# Reading a minibinder interface, one side chain at a time

Let's begin with the surface our binder covers. It is a helical patch where hydrophobic side chains lie beside serines and several acidic residues, and it belongs to an Asp23/Gls24 family envelope stress response protein from Bacillales.

Here is the target: MHNDHLDFETIQAASDIISAIVESSLEERKSVIPLKHERFTFFKRKEEPISITFRNTEVYLKIKLNIVKGKNILEETLRIQKEIKDEIVHLTGLKVKRVDLSVQKIISAGNALSEN

And here is our starting minibinder, 88 residues long: PSLAEMERMRRILKLFIKAVKHVGKAEKEAKDPKHIAVLSQLMAQLWAAYGNADIEGIKEIYRDFIEFLKKNGYEVTENQLKLLKSIN

A model of the two together, with the target as the first chain:
């Protein structure tokens, strides 16, 4: 009975750290608009912007985000994937097998900024 | 743990992660071995402060990092300035 909870606690701790790394990386990018600027949701887990899965100690990430339209959107998404992968490996030592970015919306920079 | 303590622990984790990301990037990019040694020591200090849940220690170490960058002619980035302002 007691011999199973240590693995789950380790996975949860790693997930908290990885989630914090991803959140920090996205917050520092002007090209990313967070999904959770909505204040109202009736589902606690309906909009999980960061999904973390472990398989054989390898990390699989799915990240939902909005991107500000620019000349190099493809290059920016590739840069985001690489930086998140590199940061996780550097800080945790865990191998990241995949970082999937799911772009929910591409938002015009003029519309986002010109309002004031 | 109480809601207040859980919130505090989350704030410590988020501050710590930002700090180690910034110091770690500078460590990877530095070319002078003496600078790399200082940055590696700051990294170790950050991990120790996080292990002790010492949020004020993390802030002080980050201020030392920014001062190191300024004194040694490194550019302080916008994200580094933003974090510095948030802890002062």
């Amino acid at each position: 009975m007691h011999n199973d909870h240590l693995d789950f606690e380790t996975i949860q701790a790693a997930s908290d750290i990885i989630s914090a790394i991803v959140e920090s990386s996205l917050e520092e990018r002007k090209s990313v608009i967070p999904l959770k600027h909505e204040r109202f949701t009736f589902f606690k887990r309906k909009e999980e912007p960061i999904s973390i899965t472990f398989r054989n100690t390898e990390v699989y990430l799915k990240i939902k985000l909005n991107i500000v339209k620019g000349k190099n959107i493809l290059e920016e998404t590739l840069r985001i994937q690489k930086e998140i992968k590199d940061e996780i490996v550097h800080l945790t030592g865990l191998k990241v097998k995949r970082v999937d970015l799911s772009v929910q919306k591409i938002i015009s920079a003029g519309n986002a900024l010109s309002e004031n | 743990p109480s809601l207040a303590e859980m919130e505090r622990m989350r704030r410590i984790l988020k501050l710590f992660i930002k700090a180690v990301k910034h110091v770690g990037k500078a460590e990877k990019e530095a070319k002078d071995p003496k600078h790399i040694a200082v940055l590696s020591q700051l990294m170790a200090q950050l991990w120790a402060a996080y292990g002790n849940a010492d949020i004020e220690g993390i802030k002080e170490i980050y201020r030392d990092f920014i001062e190191f960058l300024k004194k040694n002619g490194y550019e302080v980035t916008e994200n580094q300035l933003k974090l510095l302002k948030s802890i002062n």

Every structure and binding effect we discuss is computed, and none is measured. Each step makes one replacement in the reference, meaning the best design so far, which at first is the starting sequence.

## Step 1: W47F

The W47F variant's affinity is estimated to be lower than that of the reference. Trp47, on the binder's second helix, only grazes target Leu91, and phenylalanine makes no lasting contact at all. The larger ring may help fill the interface, though so light a contact is a thin explanation. We keep tryptophan.

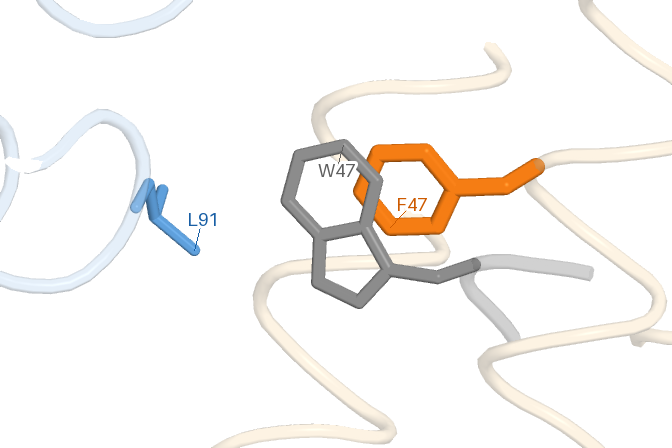
W47F near target Leu91, with the old side chain in gray, the new one in orange and the target in blue. In every panel, a dashed line is a polar contact in that particular model; a bond that most other predictions lack is treated as absent in the text.

## Step 2: E78Q

Under E78Q, predicted affinity holds steady. Glu78, on the binder's fourth helix, forms a salt bridge with target Lys30, while neutral glutamine finds no regular partner. That bridge seems to be worth little, as is common for charge pairs exposed to water. The reference stands.

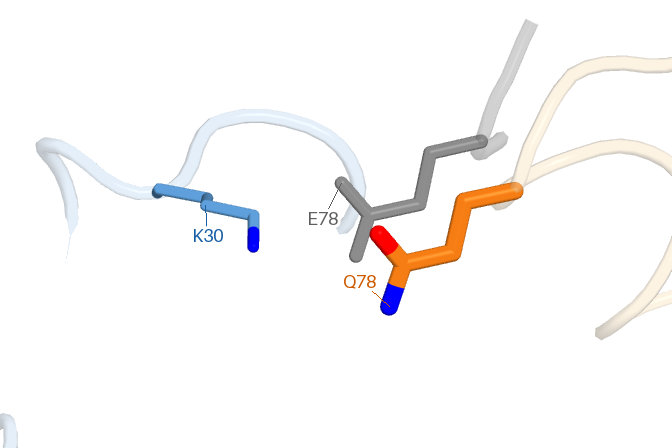
E78Q beside target Lys30.

## Step 3: V20S

According to the prediction, V20S makes the binder no better or worse at holding the target. Val20, on the binder's first helix, rests against target Leu91, which the smaller, polar serine hardly reaches. Valine's contact apparently contributes little, but with nothing gained, it stays.

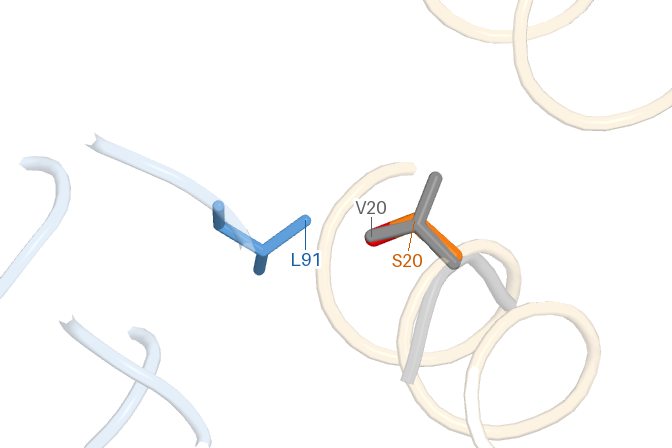
V20S beside target Leu91.

## Step 4: I17E

With I17E present, the binder's hold is expected to loosen sharply. The binder's Ile17, on the first helix, sits against target Ala20 and Ile21. With glutamate there, the binder cannot be placed reliably. Burying a charge against those nonpolar side chains is probably costly, and we leave this replacement behind.

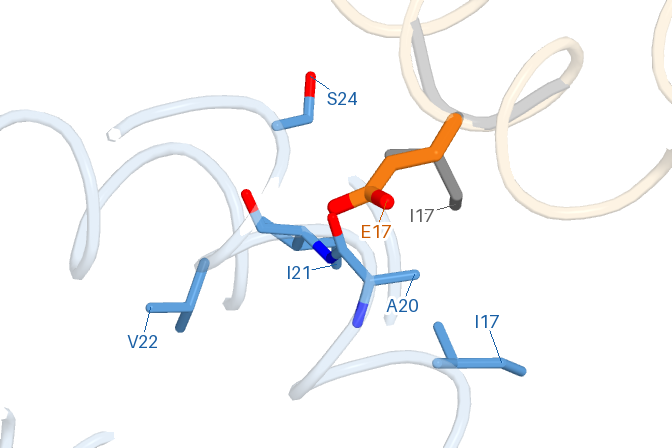
I17E, laid onto the reference's pose, with target Ile17, Ala20, Ile21, Val22 and Ser24.

## Step 5: I17M

The I17M variant's affinity is estimated to be far below the reference's. Again, packing against target Ala20 and Ile21 gives way to an uncertain binding arrangement. Methionine is hydrophobic, so charge cannot be the whole story here; perhaps a long side chain simply lacks room. The reference is unchanged.

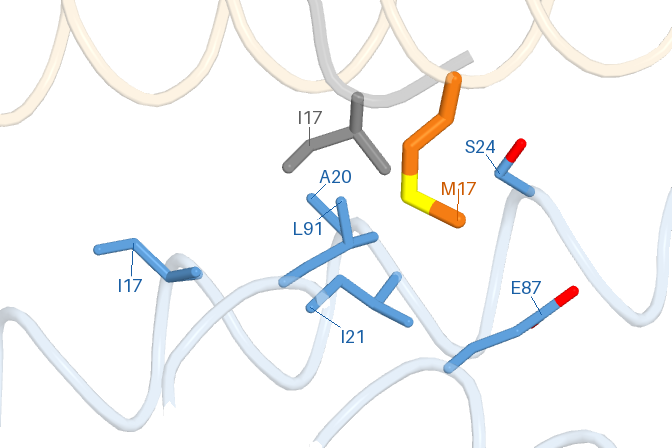
I17M among target Ile17, Ala20, Ile21, Ser24, Glu87 and Leu91.

## Step 6: K18E

Under K18E, computed affinity goes down. Lys18, on the binder's first helix, forms a salt bridge with target Glu27. The variant has no dependable placement, so we cannot read its contacts, but a negative charge facing target Glu27 and Glu28 would plausibly be repelled. We keep lysine.

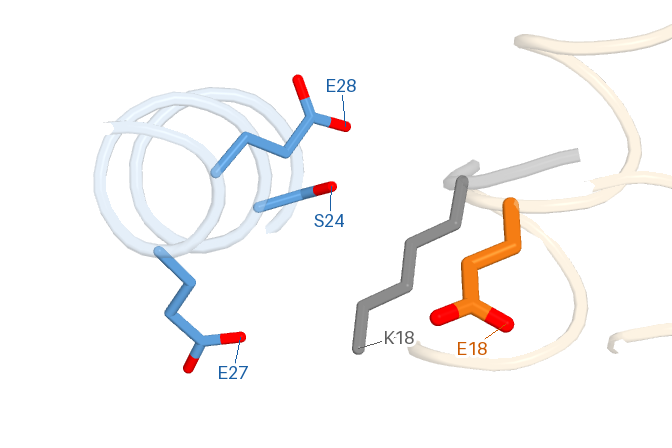
K18E with target Ser24, Glu27 and Glu28.

## Step 7: V20L

According to the prediction, V20L makes the binder much better at holding the target. Leucine meets target Leu91 just as valine does, but its longer reach may give a snugger hydrophobic fit.

Notice the changes elsewhere, too. Binder Trp47 now lies against target Ile17 and Thr92, and binder Glu27 hydrogen-bonds to target His90, while binder His22 and Asn79 lose their contacts with target Glu28. This suggests that the interface settles a little differently. V20L is carried forward in our new reference.

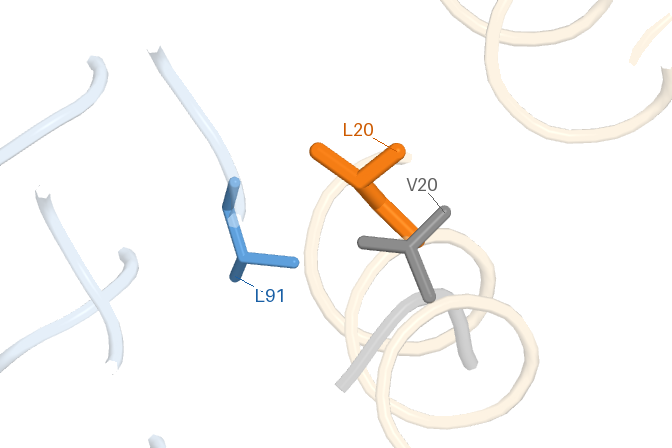
V20L beside target Leu91.

## Step 8: L42M

With L42M in place, the binder's grip is expected to stay much the same. Neither leucine nor methionine at this second-helix position keeps contact with the target, which probably explains why the exchange matters so little. Leucine stays.

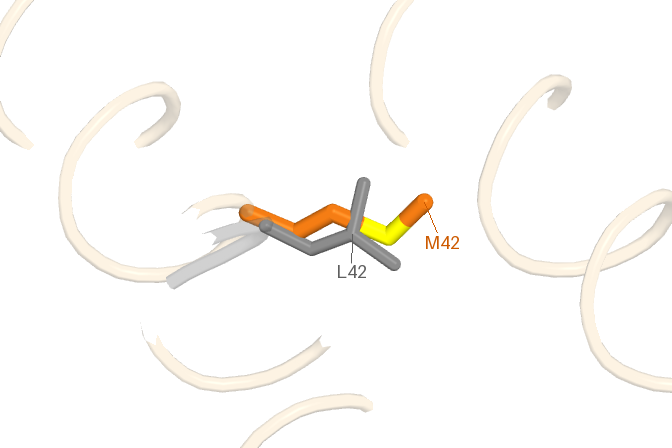
L42M, with no target residue near enough to draw.

## Step 9: K21N

The K21N variant's affinity is estimated to be far lower than the reference's. Lys21, on the binder's first helix, forms salt bridges with target Glu28 and Glu87, hydrogen-bonds to Ser24, and lies along Ser24, Glu87 and Leu91. Asparagine retains only the Leu91 contact, presumably because it is short and uncharged. A new backbone hydrogen bond from binder Gly24 to target His90 does not appear to compensate, and lysine remains.

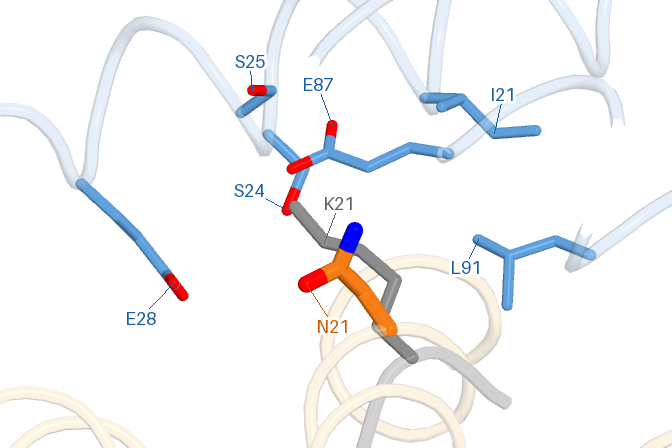
K21N among target Ile21, Ser24, Ser25, Glu28, Glu87 and Leu91.

## Step 10: I17A

Under I17A, predicted affinity goes up. Even with just a methyl group, alanine still touches target Ala20 and Ile21. Binder Phe16 gains contact with target Ile17, and binder His22 recovers its hydrogen bond to target Glu28. Binder Lys21 picks up target Ser25, while giving up its hydrogen bond to Ser24 and its bridge to Glu87.

Put this beside glutamate and methionine, and we can infer a tight spot where a small side chain lets the helices fit together. The reference becomes I17A+V20L.

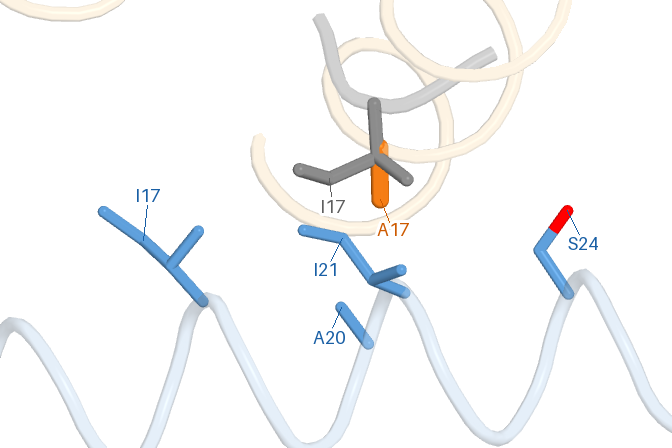
I17A with target Ile17, Ala20, Ile21 and Ser24.

## Step 11: N79L

According to the prediction, N79L leaves the binder about equally able to hold the target. Asn79, on the binder's fourth helix, leans on target Glu28 in the current reference, and leucine does likewise. The contact does not seem to need a polar amide. We retain asparagine.

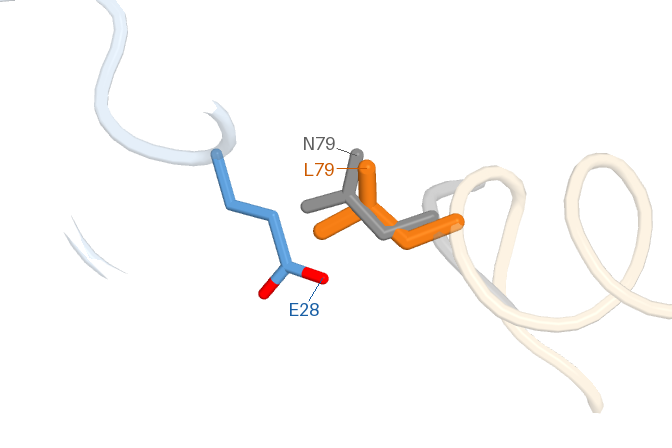
N79L beside target Glu28.

## Step 12: L13D

Once L13D is present, the modelled hold loosens greatly. Leu13, on the binder's first helix, covers target Asp16, Ile17 and Ala20. Aspartate gives up that packing and brings a negative charge close to target Asp16. Lost hydrophobic contact and repulsion probably both contribute, so leucine stays.

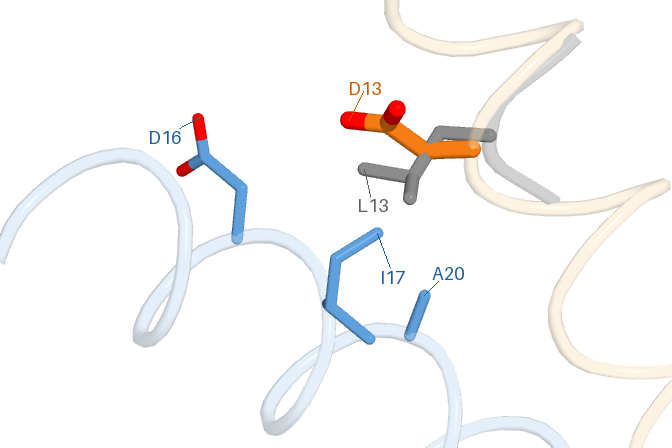
L13D with target Asp16, Ile17 and Ala20.

## Step 13: K21R

The K21R variant's affinity is estimated to be higher than the reference's. Binder Lys21 currently touches target Ser24, Ser25, Glu87 and Leu91, but pairs its charge only with Glu28. Arginine keeps all of that, reaches target Ile21, and restores the Ser24 hydrogen bond and the Glu87 salt bridge. Its long side chain and broad guanidinium group seem well suited to spanning these glutamates. Our reference is now I17A+V20L+K21R.

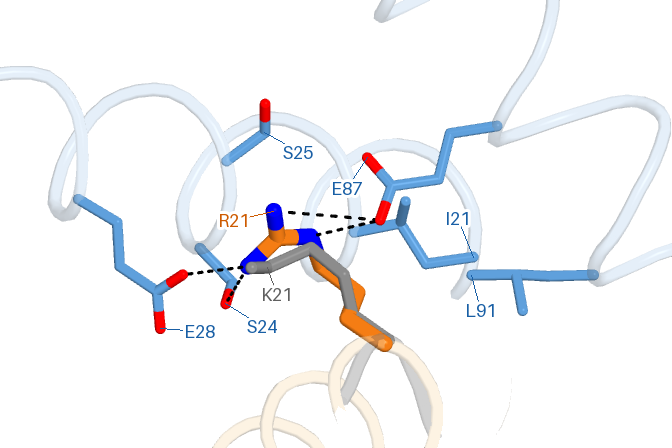
K21R among target Ile21, Ser24, Ser25, Glu28, Glu87 and Leu91.

## Step 14: K18N

Under K18N, computed affinity stays level. The binder trades its salt bridge with target Glu27 for a hydrogen bond to target Ser24. Binder Arg21 also bonds to that serine's backbone, and binder His22 settles against target Glu28. Either these contacts offset the loss, or the bridge matters little. The reference stands.

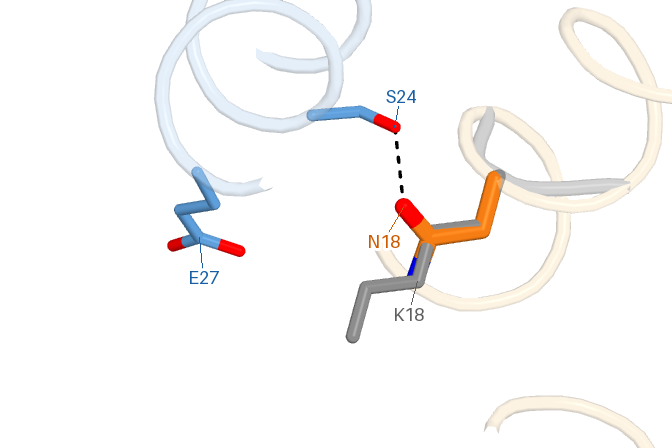
K18N with target Ser24 and Glu27.

## Step 15: K18Q

According to the prediction, K18Q neither helps nor hurts the binder's hold. Glutamine also loses the bridge to target Glu27, and it merely brushes Ser24. So the bridge looks dispensable, and the earlier penalty for glutamate more likely reflects its negative charge, although that step used a different reference. We keep lysine.

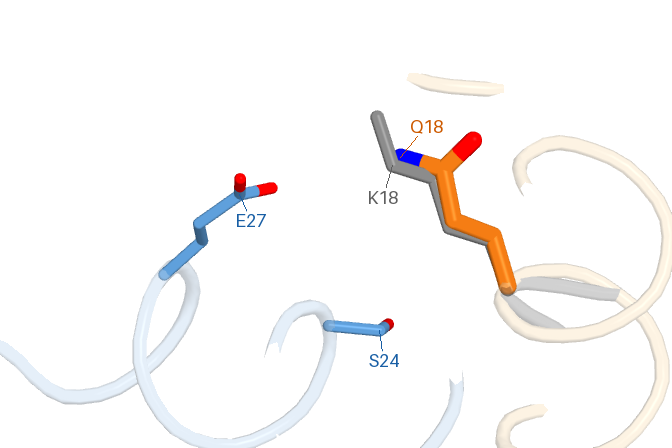
K18Q with target Ser24 and Glu27.

## Step 16: F16I

With F16I present, the hold is expected to remain about as it is. Phe16, on the binder's first helix, presses against target Ile17, which the new isoleucine only skims. Binder Leu13 loses target Ala20 and binder Tyr50 loses target Ile17, while binder Met43 gains target Leu91. The packing appears to redistribute at little cost, and phenylalanine stays.

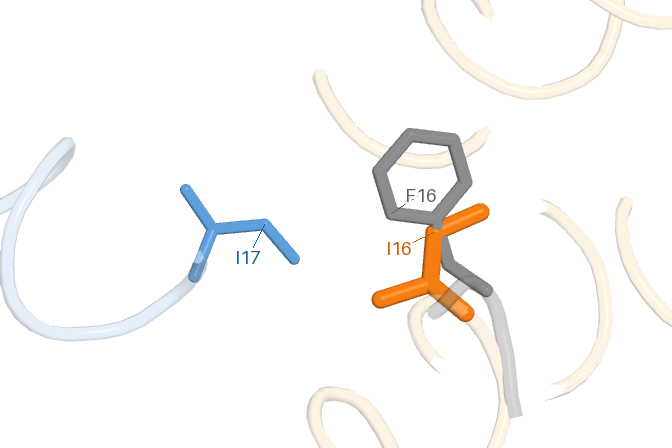
F16I beside target Ile17.

## Step 17: Y50F

The Y50F variant's affinity is estimated to be close to the reference's. From the binder's second helix, either aromatic ring rests on target Ile17, suggesting that tyrosine's hydroxyl adds little. The reference keeps Tyr50.

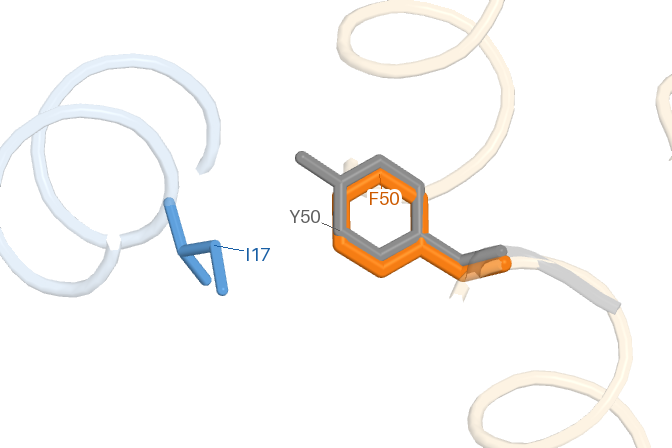
Y50F beside target Ile17.

## Step 18: N79K

Under N79K, predicted affinity is essentially unchanged. Lysine preserves asparagine's contact with target Glu28 and adds a hydrogen bond to its backbone, but forms no salt bridge. Together with the leucine result, this points to a tolerant position. Asparagine remains.

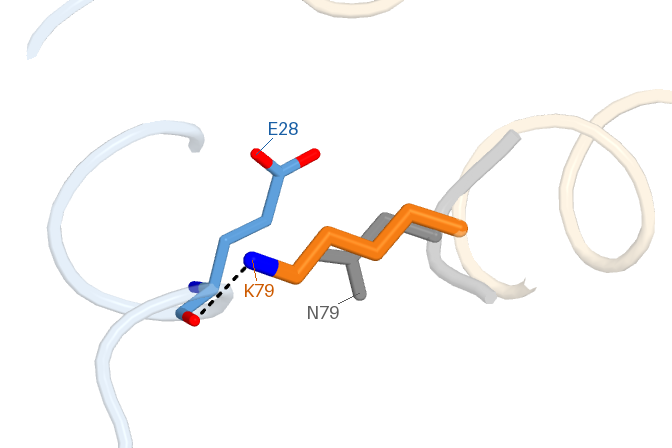
N79K beside target Glu28.

## Step 19: L13V

According to the prediction, L13V makes the binder no better or worse at holding on. Valine loses leucine's contact with target Ala20 but still covers Asp16 and Ile17. Unlike aspartate, it offers a nonpolar surface, which appears to be enough. The reference keeps leucine.

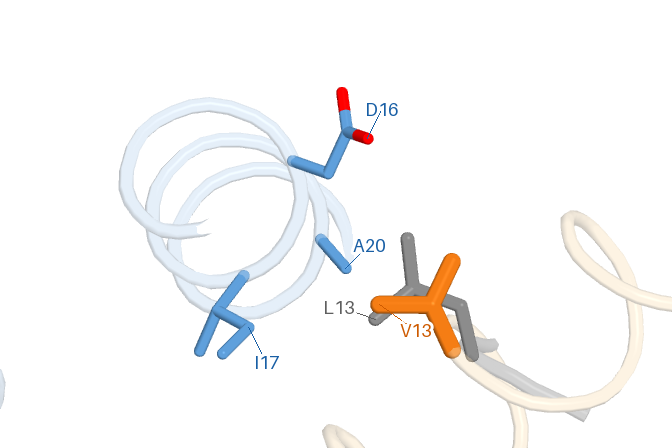
L13V with target Asp16, Ile17 and Ala20.

## What this target wants from a binder

The best design in the series is I17A+V20L+K21R. It is predicted to bind far better than the start, and its interface is modelled with confidence.

Here is its sequence: PSLAEMERMRRILKLFAKALRHVGKAEKEAKDPKHIAVLSQLMAQLWAAYGNADIEGIKEIYRDFIEFLKKNGYEVTENQLKLLKSIN

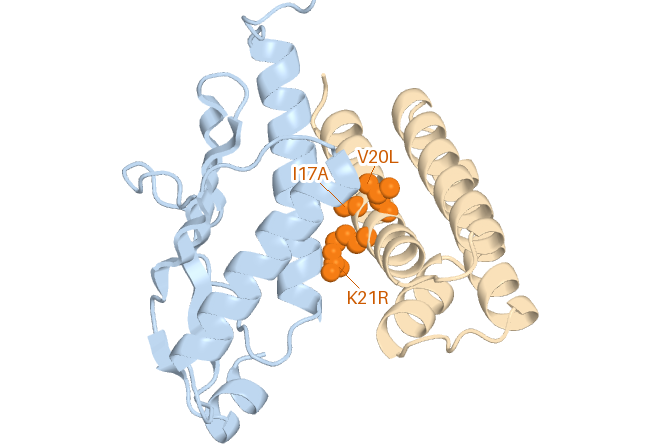
The whole final complex, with the target in pale blue, the binder in pale orange and the side chains that differ from the start as orange spheres.

So what do we take away? The predictions favor an interface carried by binder positions 13, 17, 20 and 21, along one face of the first helix. Position 13 calls for a hydrophobic side chain, leucine or valine, over target Asp16 and Ile17. Position 17 does best with a small alanine against target Ala20 and Ile21, whereas position 20 benefits from leucine's reach toward target Leu91. Position 21 favors a long, positive side chain, especially arginine, between target Glu28 and Glu87.

Around that core, binder Phe16, Trp47 and Tyr50 gather on target Ile17. Tryptophan is preferred to phenylalanine at 47, at least in the starting design, while binder positions 16, 42, 50, 78 and 79 tolerate the replacements tried, and 18 accepts neutral amides.

Above all, the predictions favor keeping negative charge away from binder positions 13, 17 and 18, and avoiding a long side chain at 17 or a short, neutral one at 21.